# Fitting a minibinder to a PepSY domain

A phenylalanine on a β-strand marks the middle of this site on a PepSY domain-containing protein from Ferroplasmaceae, offering both an aromatic ring and backbone groups that can form hydrogen bonds.

Target sequence: MDIQNLKDVKNVCLQNIKDIYGENIQEFTINSIVNNGNTWDVSTEFNFEGYHYTVYISLNSDGEIIKFNQVGKTKIG

Starting 91-residue minibinder: SKEMRENNAAVMEAAARAFSKLSKDAEKLAKEGAAVFEAGLSDGEAAKEIKKLLKKAQKMKKAEKNKKVKRLLLAMIQTFQNFAEYVEANN

Structure prediction before any mutation:
């Protein structure tokens, strides 16, 4: 999918998160999106099965993942 | 670092669960990755093992036709690459 706007970035990131972790993603939040011409660098947070995750994703202009890095997992509560 | 390995192991465990209904070979590879990150090896020893798994994951992705499995393999490959690059930069 061609990335043409911020809605595309959000949808691609969320679908990749669901594919990896599971469909029941709660509180999906994008903290930042930076367009570096050829890449979109995205900071995401979400809750899943009792944990809060922080994941950095980079996408190329075609919407393919070129970086994926989970940097946080903390228990909710 | 310890935190990086813990996060990487968690990604591998999530990927293994996602692969369990899609590809048994990919599930096994993800479990092997988690085990390496959790084994308490030195960074150099872990990177050697991770590079072997990275090669296997890249071959698997190249042959894979299922787009969902390919996206999961990409996330796994990136996790392995991030670790290998971190170790190389700090050695």
């Amino acid at each position: 999918m061609d990335i043409q706007n911020l809605k595309d970035v959000k949808n691609v990131c969320l679908q990749n998160i669901k594919d990896i972790y599971g469909e029941n993603i709660q509180e999906f939040t994008i903290n930042s999106i930076v367009n570096n011409g050829n890449t979109w660098d995205v900071s995401t947070e979400f809750n899943f099965e009792g944990y809060h995750y922080t994941v950095y994703i980079s996408l190329n202009s075609d919407g393919e993942i070129i970086k994926f890095n989970q940097v946080g997992k903390t228990k909710i509560g | 670092s310890k935190e990086m390995r813990e996060n990487n192991a968690a990604v591998m465990e999530a990927a293994a669960r996602a692969f369990s209904k899609l590809s048994k070979d990919a599930e096994k590879l993800a479990k092997e990755g988690a085990a390496v990150f959790e084994a308490g090896l030195s960074d150099g020893e872990a990177a050697k093992e991770i590079k072997k798994l990275l090669k296997k994951a890249q071959k698997m992705k190249k042959a894979e036709k299922n787009k969902k499995v390919k996206r999961l393999l990409l996330a796994m490959i990136q996790t392995f690459q991030n670790f290998a690059e971190y170790v190389e930069a700090n050695n």

That residue is the target's Phe68, and the binder faces it with helices 1 and 4. Each trial mutates the parent, meaning the best design so far. All structures, gains, losses and neutral effects here are computational estimates, not measurements.

## Trial 1: V11I + K68L + Q78M

True or false: V11I + K68L + Q78M costs binding.

Prediction: True, a great deal.

In the parent, binder Val11 meets target Phe68 and Gln70, binder Lys68 rests on target Asp19, and binder Gln78 hydrogen-bonds to the target's Ile66 backbone. The variant cannot be placed reliably, and no single mutation can be blamed.

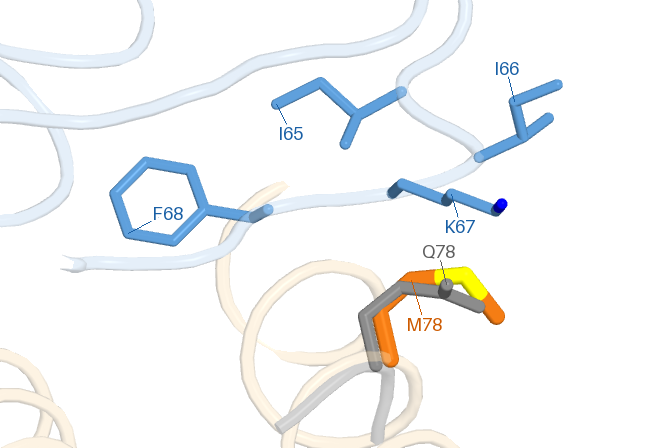
Q78M near Ile66 and Phe68, with the old side chain gray, the new one orange and target residues blue. Only one of the repeated predictions is pictured each time, with dashes for its possible hydrogen bonds; the discussion ignores those that don't recur across predictions.

## Trial 2: A10L

Is the A10L variant a worse binder than the parent?

Prediction: Yes, far worse.

Binder Ala10 just grazes target Gln70 and Lys73. No dependable arrangement emerges with leucine, whose greasy bulk may suit these polar neighbors poorly.

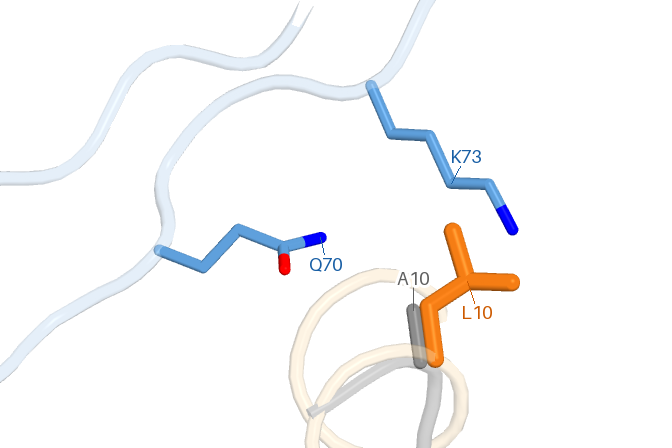
A10L laid onto the parent's pose, beside target Gln70 and Lys73.

## Trial 3: K68R + R71Y

Does K68R + R71Y improve binding?

Prediction: No, it makes binding much worse.

Binder Lys68 and Arg71 both contact target Asp19, the arginine through a salt bridge. Tyrosine cannot supply that charge, although the modelled complex is too uncertain to reveal the cause.

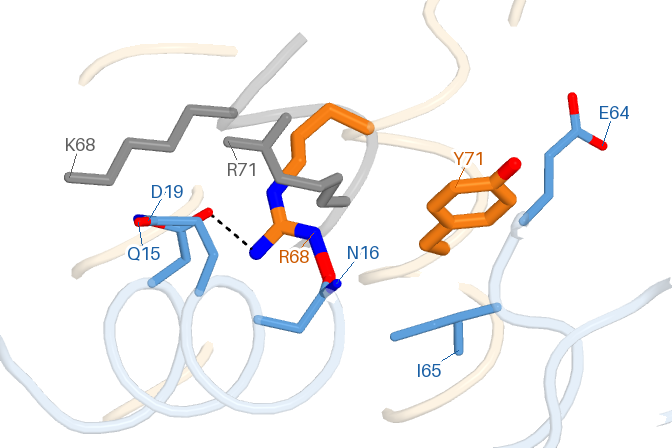
K68R and R71Y near target Asn16, Asp19 and Ile65.

## Trial 4: R71M

Would you expect R71M to loosen the binder's hold?

Prediction: Yes, severely.

Neutral methionine cannot keep binder Arg71's salt bridge to target Asp19, and the variant finds no convincing position. This parent seems to depend on that pairing.

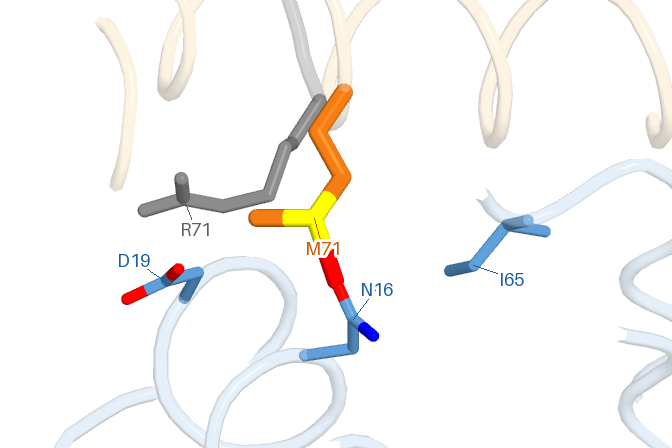
R71M beside target Asn16, Asp19 and Ile65.

## Trial 5: A75G

Verdict on A75G?

Prediction: Strongly detrimental.

Binder Ala75 tucks its methyl against target Ile20 and Phe68. Glycine removes that group and tends to destabilize helices, either of which could explain why the binder's placement becomes uncertain.

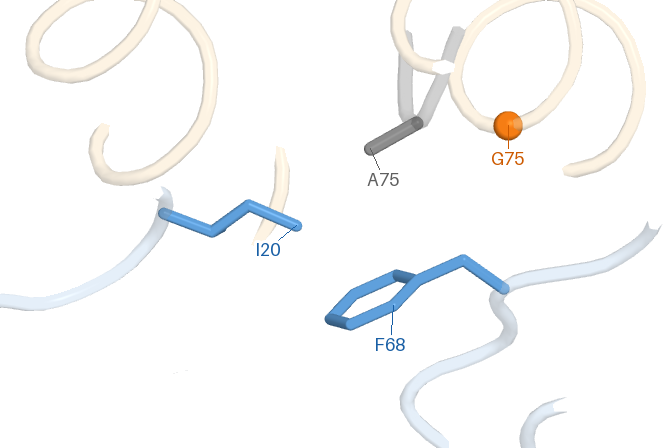
A75G facing target Ile20 and Phe68.

## Trial 6: V11W + A14W

True or false: V11W + A14W sacrifices binding.

Prediction: True, and the loss is large.

Binder Val11 lies against target Phe68 and Gln70, and binder Ala14 against target Tyr21. Two tryptophans probably overcrowd this face of helix 1, though there is no trustworthy structure to check.

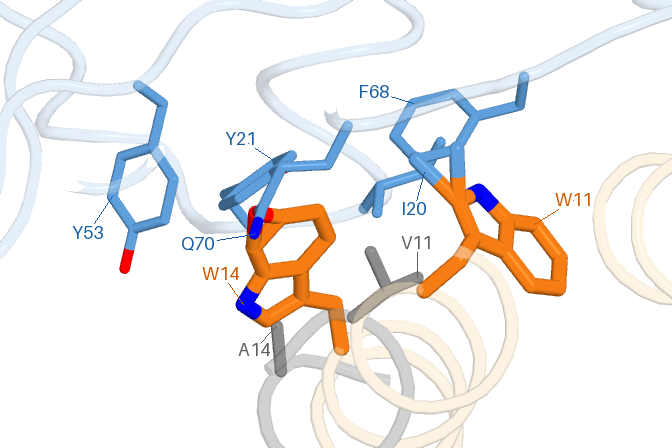
V11W and A14W near target Tyr21, Phe68 and Gln70.

## Trial 7: N82Q

Is the N82Q variant worse at binding than the parent?

Prediction: Yes, much worse.

Binder Asn82 hydrogen-bonds to the backbone of target Phe68. Glutamine carries the same amide one carbon farther out and may overshoot, but its contacts remain unresolved.

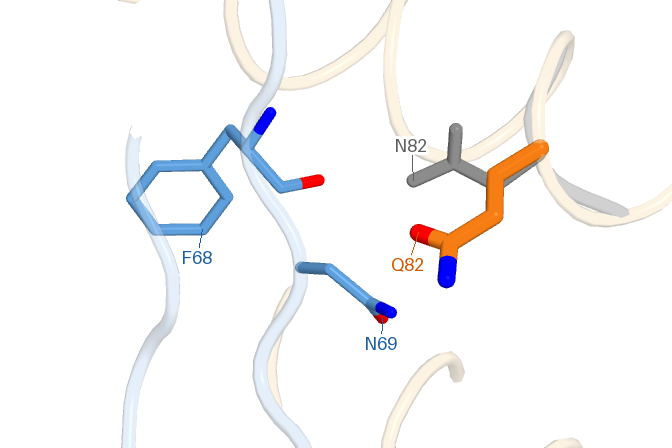
N82Q laid onto the parent's pose, beside target Phe68 and Asn69.

## Trial 8: Q78S

Does Q78S improve binding?

Prediction: Yes, greatly.

Binder Gln78 hydrogen-bonds to the target backbone at Ile66, whereas serine bonds at Phe68 and still touches target Lys67. Binder Leu74 also gains contact with target Ile65. The shorter side chain plausibly lets helix 4 sit more snugly along the strand. Q78S is carried forward.

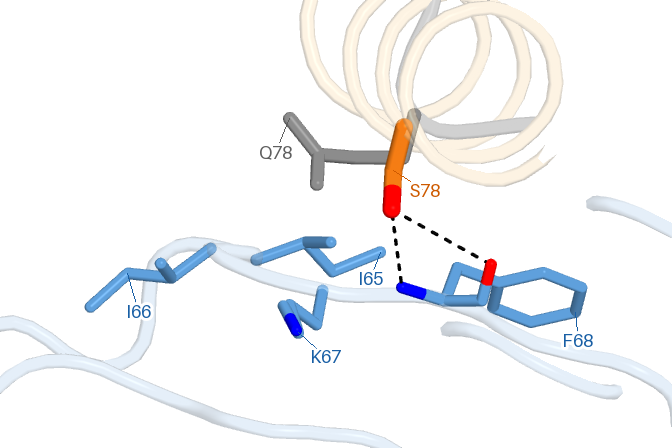
Q78S alongside target Ile65, Ile66, Lys67 and Phe68.

## Trial 9: A10D + F19V + L74A

Would you expect A10D + F19V + L74A to loosen the hold?

Prediction: No, it tightens it.

Binder Asp10 adds a hydrogen bond to target Gln70 and a salt bridge to target Lys73. Binder Ala74 still meets target Ile65, while binder position 19 makes no lasting contact either way. Binder Asn7 loses its bonds to the target backbone, and binder Ala75 leaves target Ile20. Charge pairing may drive the gain, but it is not isolated here. All three mutations join the parent.

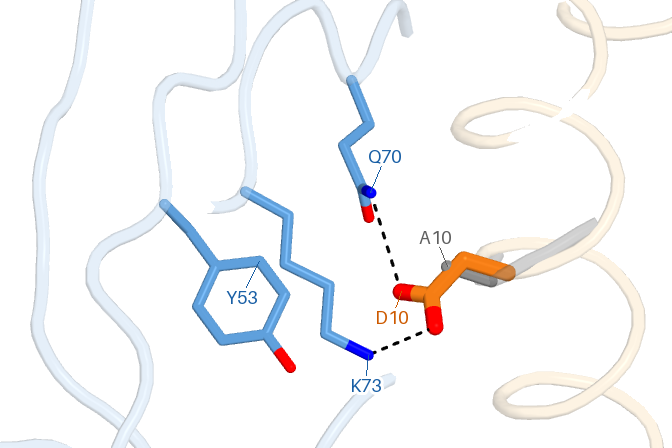
A10D near target Tyr53, Gln70 and Lys73.

## Trial 10: E3K + R71H + A75M

Verdict on E3K + R71H + A75M?

Prediction: Highly detrimental.

Binder His71 gives up the salt bridge and only brushes target Asn16. Binder Met75 reaches beyond target Phe68 to Asn16, Ile20 and Ile65, which could reflect crowding. Binder position 3 stays peripheral, though its charge reverses.

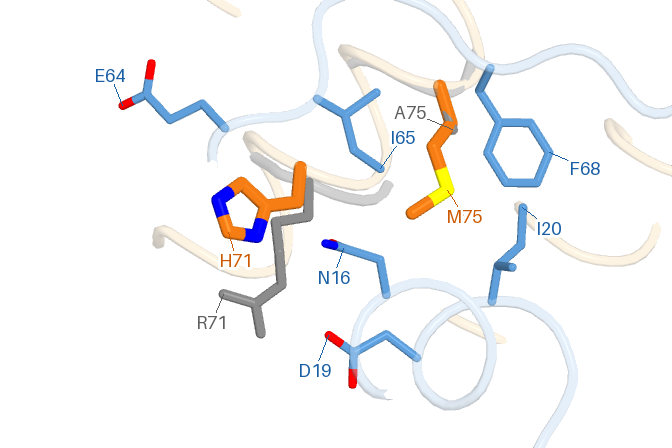
R71H and A75M near target Asn16, Asp19, Ile20 and Phe68.

## Trial 11: N8S + D10S + A75V

True or false: N8S + D10S + A75V costs binding.

Prediction: False; binding is about the same.

Binder Ser10 keeps the hydrogen bond to target Gln70 but loses the salt bridge, while binder Val75 picks up target Ile20. These effects may cancel. Binder position 8 has no persistent contact. The parent is unchanged.

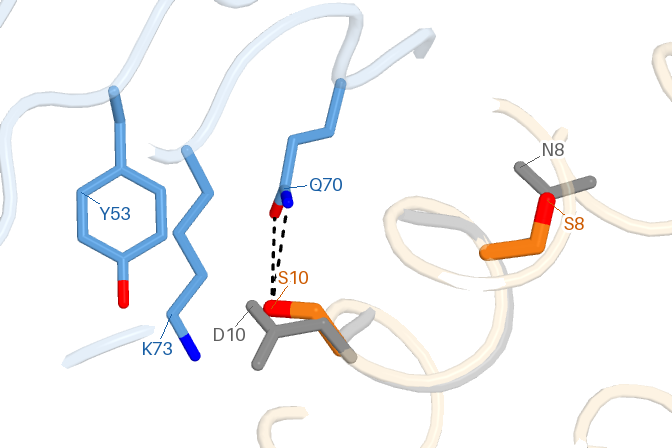
N8S and D10S with target Tyr53, Gln70 and Lys73.

## Trial 12: N7H + V11H

Does N7H + V11H bind worse than the parent?

Prediction: Yes, far worse.

Binder His7 touches more of the target strand, but binder His11 loses target Gln70, and binder Asn82 loses its backbone bond. The larger rings may push the binder out of alignment.

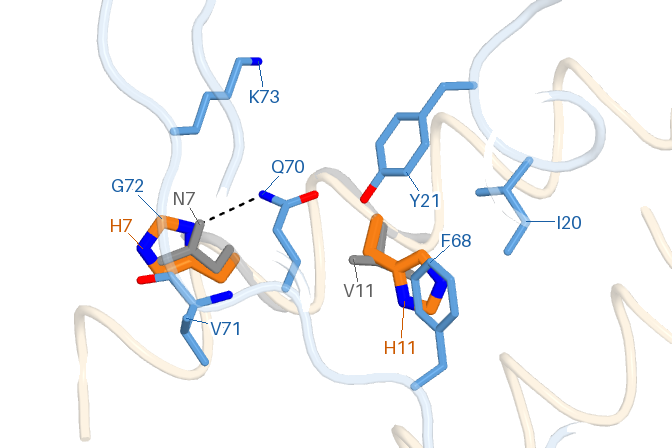
N7H and V11H near target Phe68, Gln70 and Val71.

## Trial 13: L72M + S78V

Does L72M + S78V improve binding?

Prediction: No, binding falls sharply.

Binder Met72 keeps leucine's partners, target Asp19 and Ile20. Binder Val78, however, has no hydroxyl, and neither it nor binder Asn82 now bonds to the target's Phe68 backbone. That is the likelier cause.

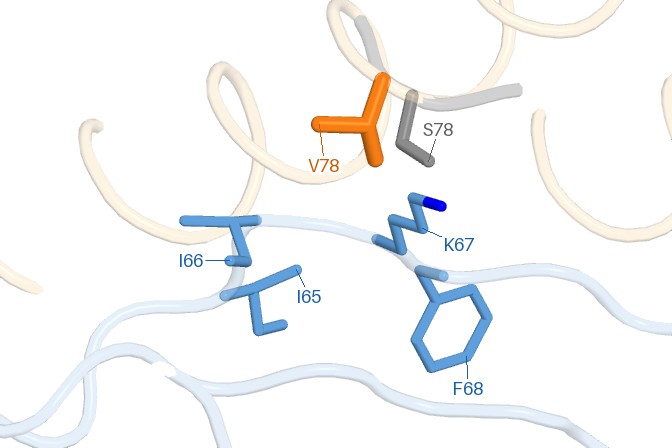
S78V alongside target Ile65, Ile66, Lys67 and Phe68.

## Trial 14: R71M + A75V

Would you expect R71M + A75V to weaken the hold?

Prediction: No, it strengthens it.

Binder Met71 trades the salt bridge for packing against target Asp19, Ile20 and Ile65, while binder Val75 spans target Ile20 and Phe68. Binder Leu72 slips off target Asp19, and binder Ala74 off target Ile65.

R71M alone fares badly in trial 4, so context matters. With binder Ser78 and Val75 present, covering the hydrophobic patch may outweigh the lost charge. Both mutations are kept.

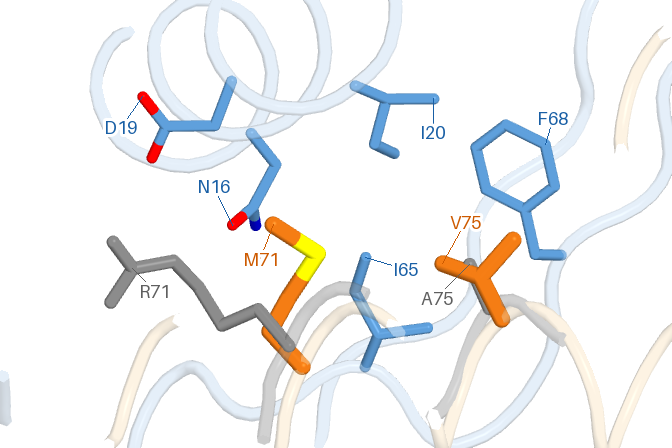
R71M and A75V near target Asp19, Ile20, Ile65 and Phe68.

## Trial 15: L72K + S78Y

Verdict on L72K + S78Y?

Prediction: Severely detrimental.

Binder Tyr78 reaches target Asn69, but binder positions 78 and 82 both lose their bonds to the target's Phe68 backbone, echoing trial 13. Binder Lys72 adds contact with target Asp19, yet brings a charge near the target's nonpolar Ile20, which may also hurt.

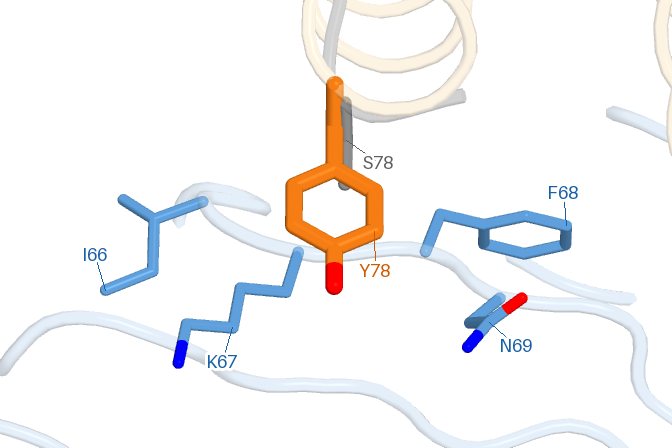
S78Y beside target Lys67, Phe68 and Asn69.

## Trial 16: N7L + A18K + A74I

True or false: N7L + A18K + A74I gives up binding.

Prediction: True, by a wide margin.

Binder Leu7 cannot hydrogen-bond to target Gln70 and shifts to target Gly72 and Lys73. Binder Lys18 still meets target Ile20, and binder Ile74 engages target Ile65 and Ile66, but binder Ala14 loses target Tyr21. Both the missing bond and the added bulk could contribute.

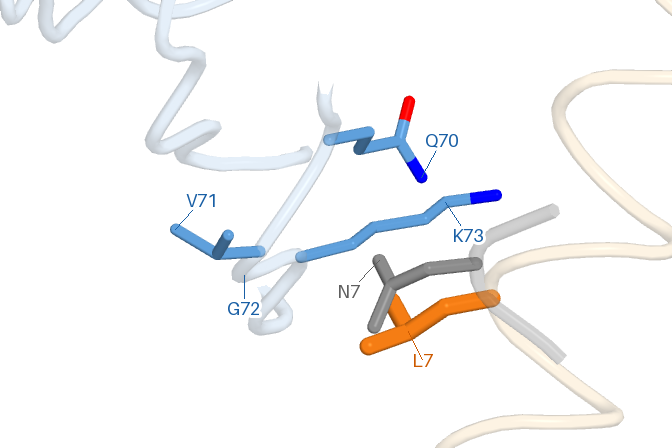
N7L near target Gln70, Val71, Gly72 and Lys73.

## The resulting design

The best design comes from trial 14 and carries A10D + F19V + R71M + L74A + A75V + Q78S. It is predicted to bind far better than the start, with a confidently modelled interface.

Final sequence: SKEMRENNADVMEAAARAVSKLSKDAEKLAKEGAAVFEAGLSDGEAAKEIKKLLKKAQKMKKAEKNKKVKMLLAVMISTFQNFAEYVEANN

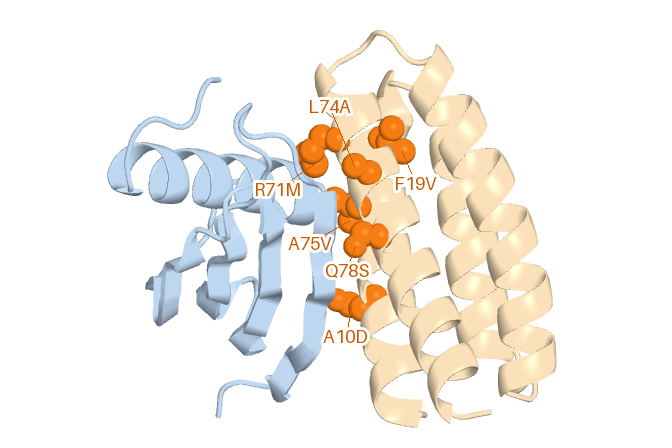
The final complex, with the target pale blue, the binder pale orange and side chains that differ from the start as orange spheres.

## What this target wants

The predictions favor short polar side chains at binder positions 78 and 82, where serine and asparagine hydrogen-bond to the target's Phe68 backbone. Toward target Gln70 and Lys73 they also favor polar residues: Asn7 and Asp10 on the binder, with Ser10 tolerated in one combination.

Around target Ile20, Tyr21, Ile65 and the Phe68 ring, they favor small to medium nonpolar groups, supplied by binder Val11, Ala14, Ala18, Leu72 and Val75. Binder position 71 can pair arginine with target Asp19, or use methionine when the surrounding interface supports it.

The predictions argue against leucine at binder position 10, glycine at 75 and glutamine at 82. Less directly, since these come with other mutations, they discourage large rings at 11 and 14 and any replacement for Ser78 that surrenders its backbone hydrogen bond.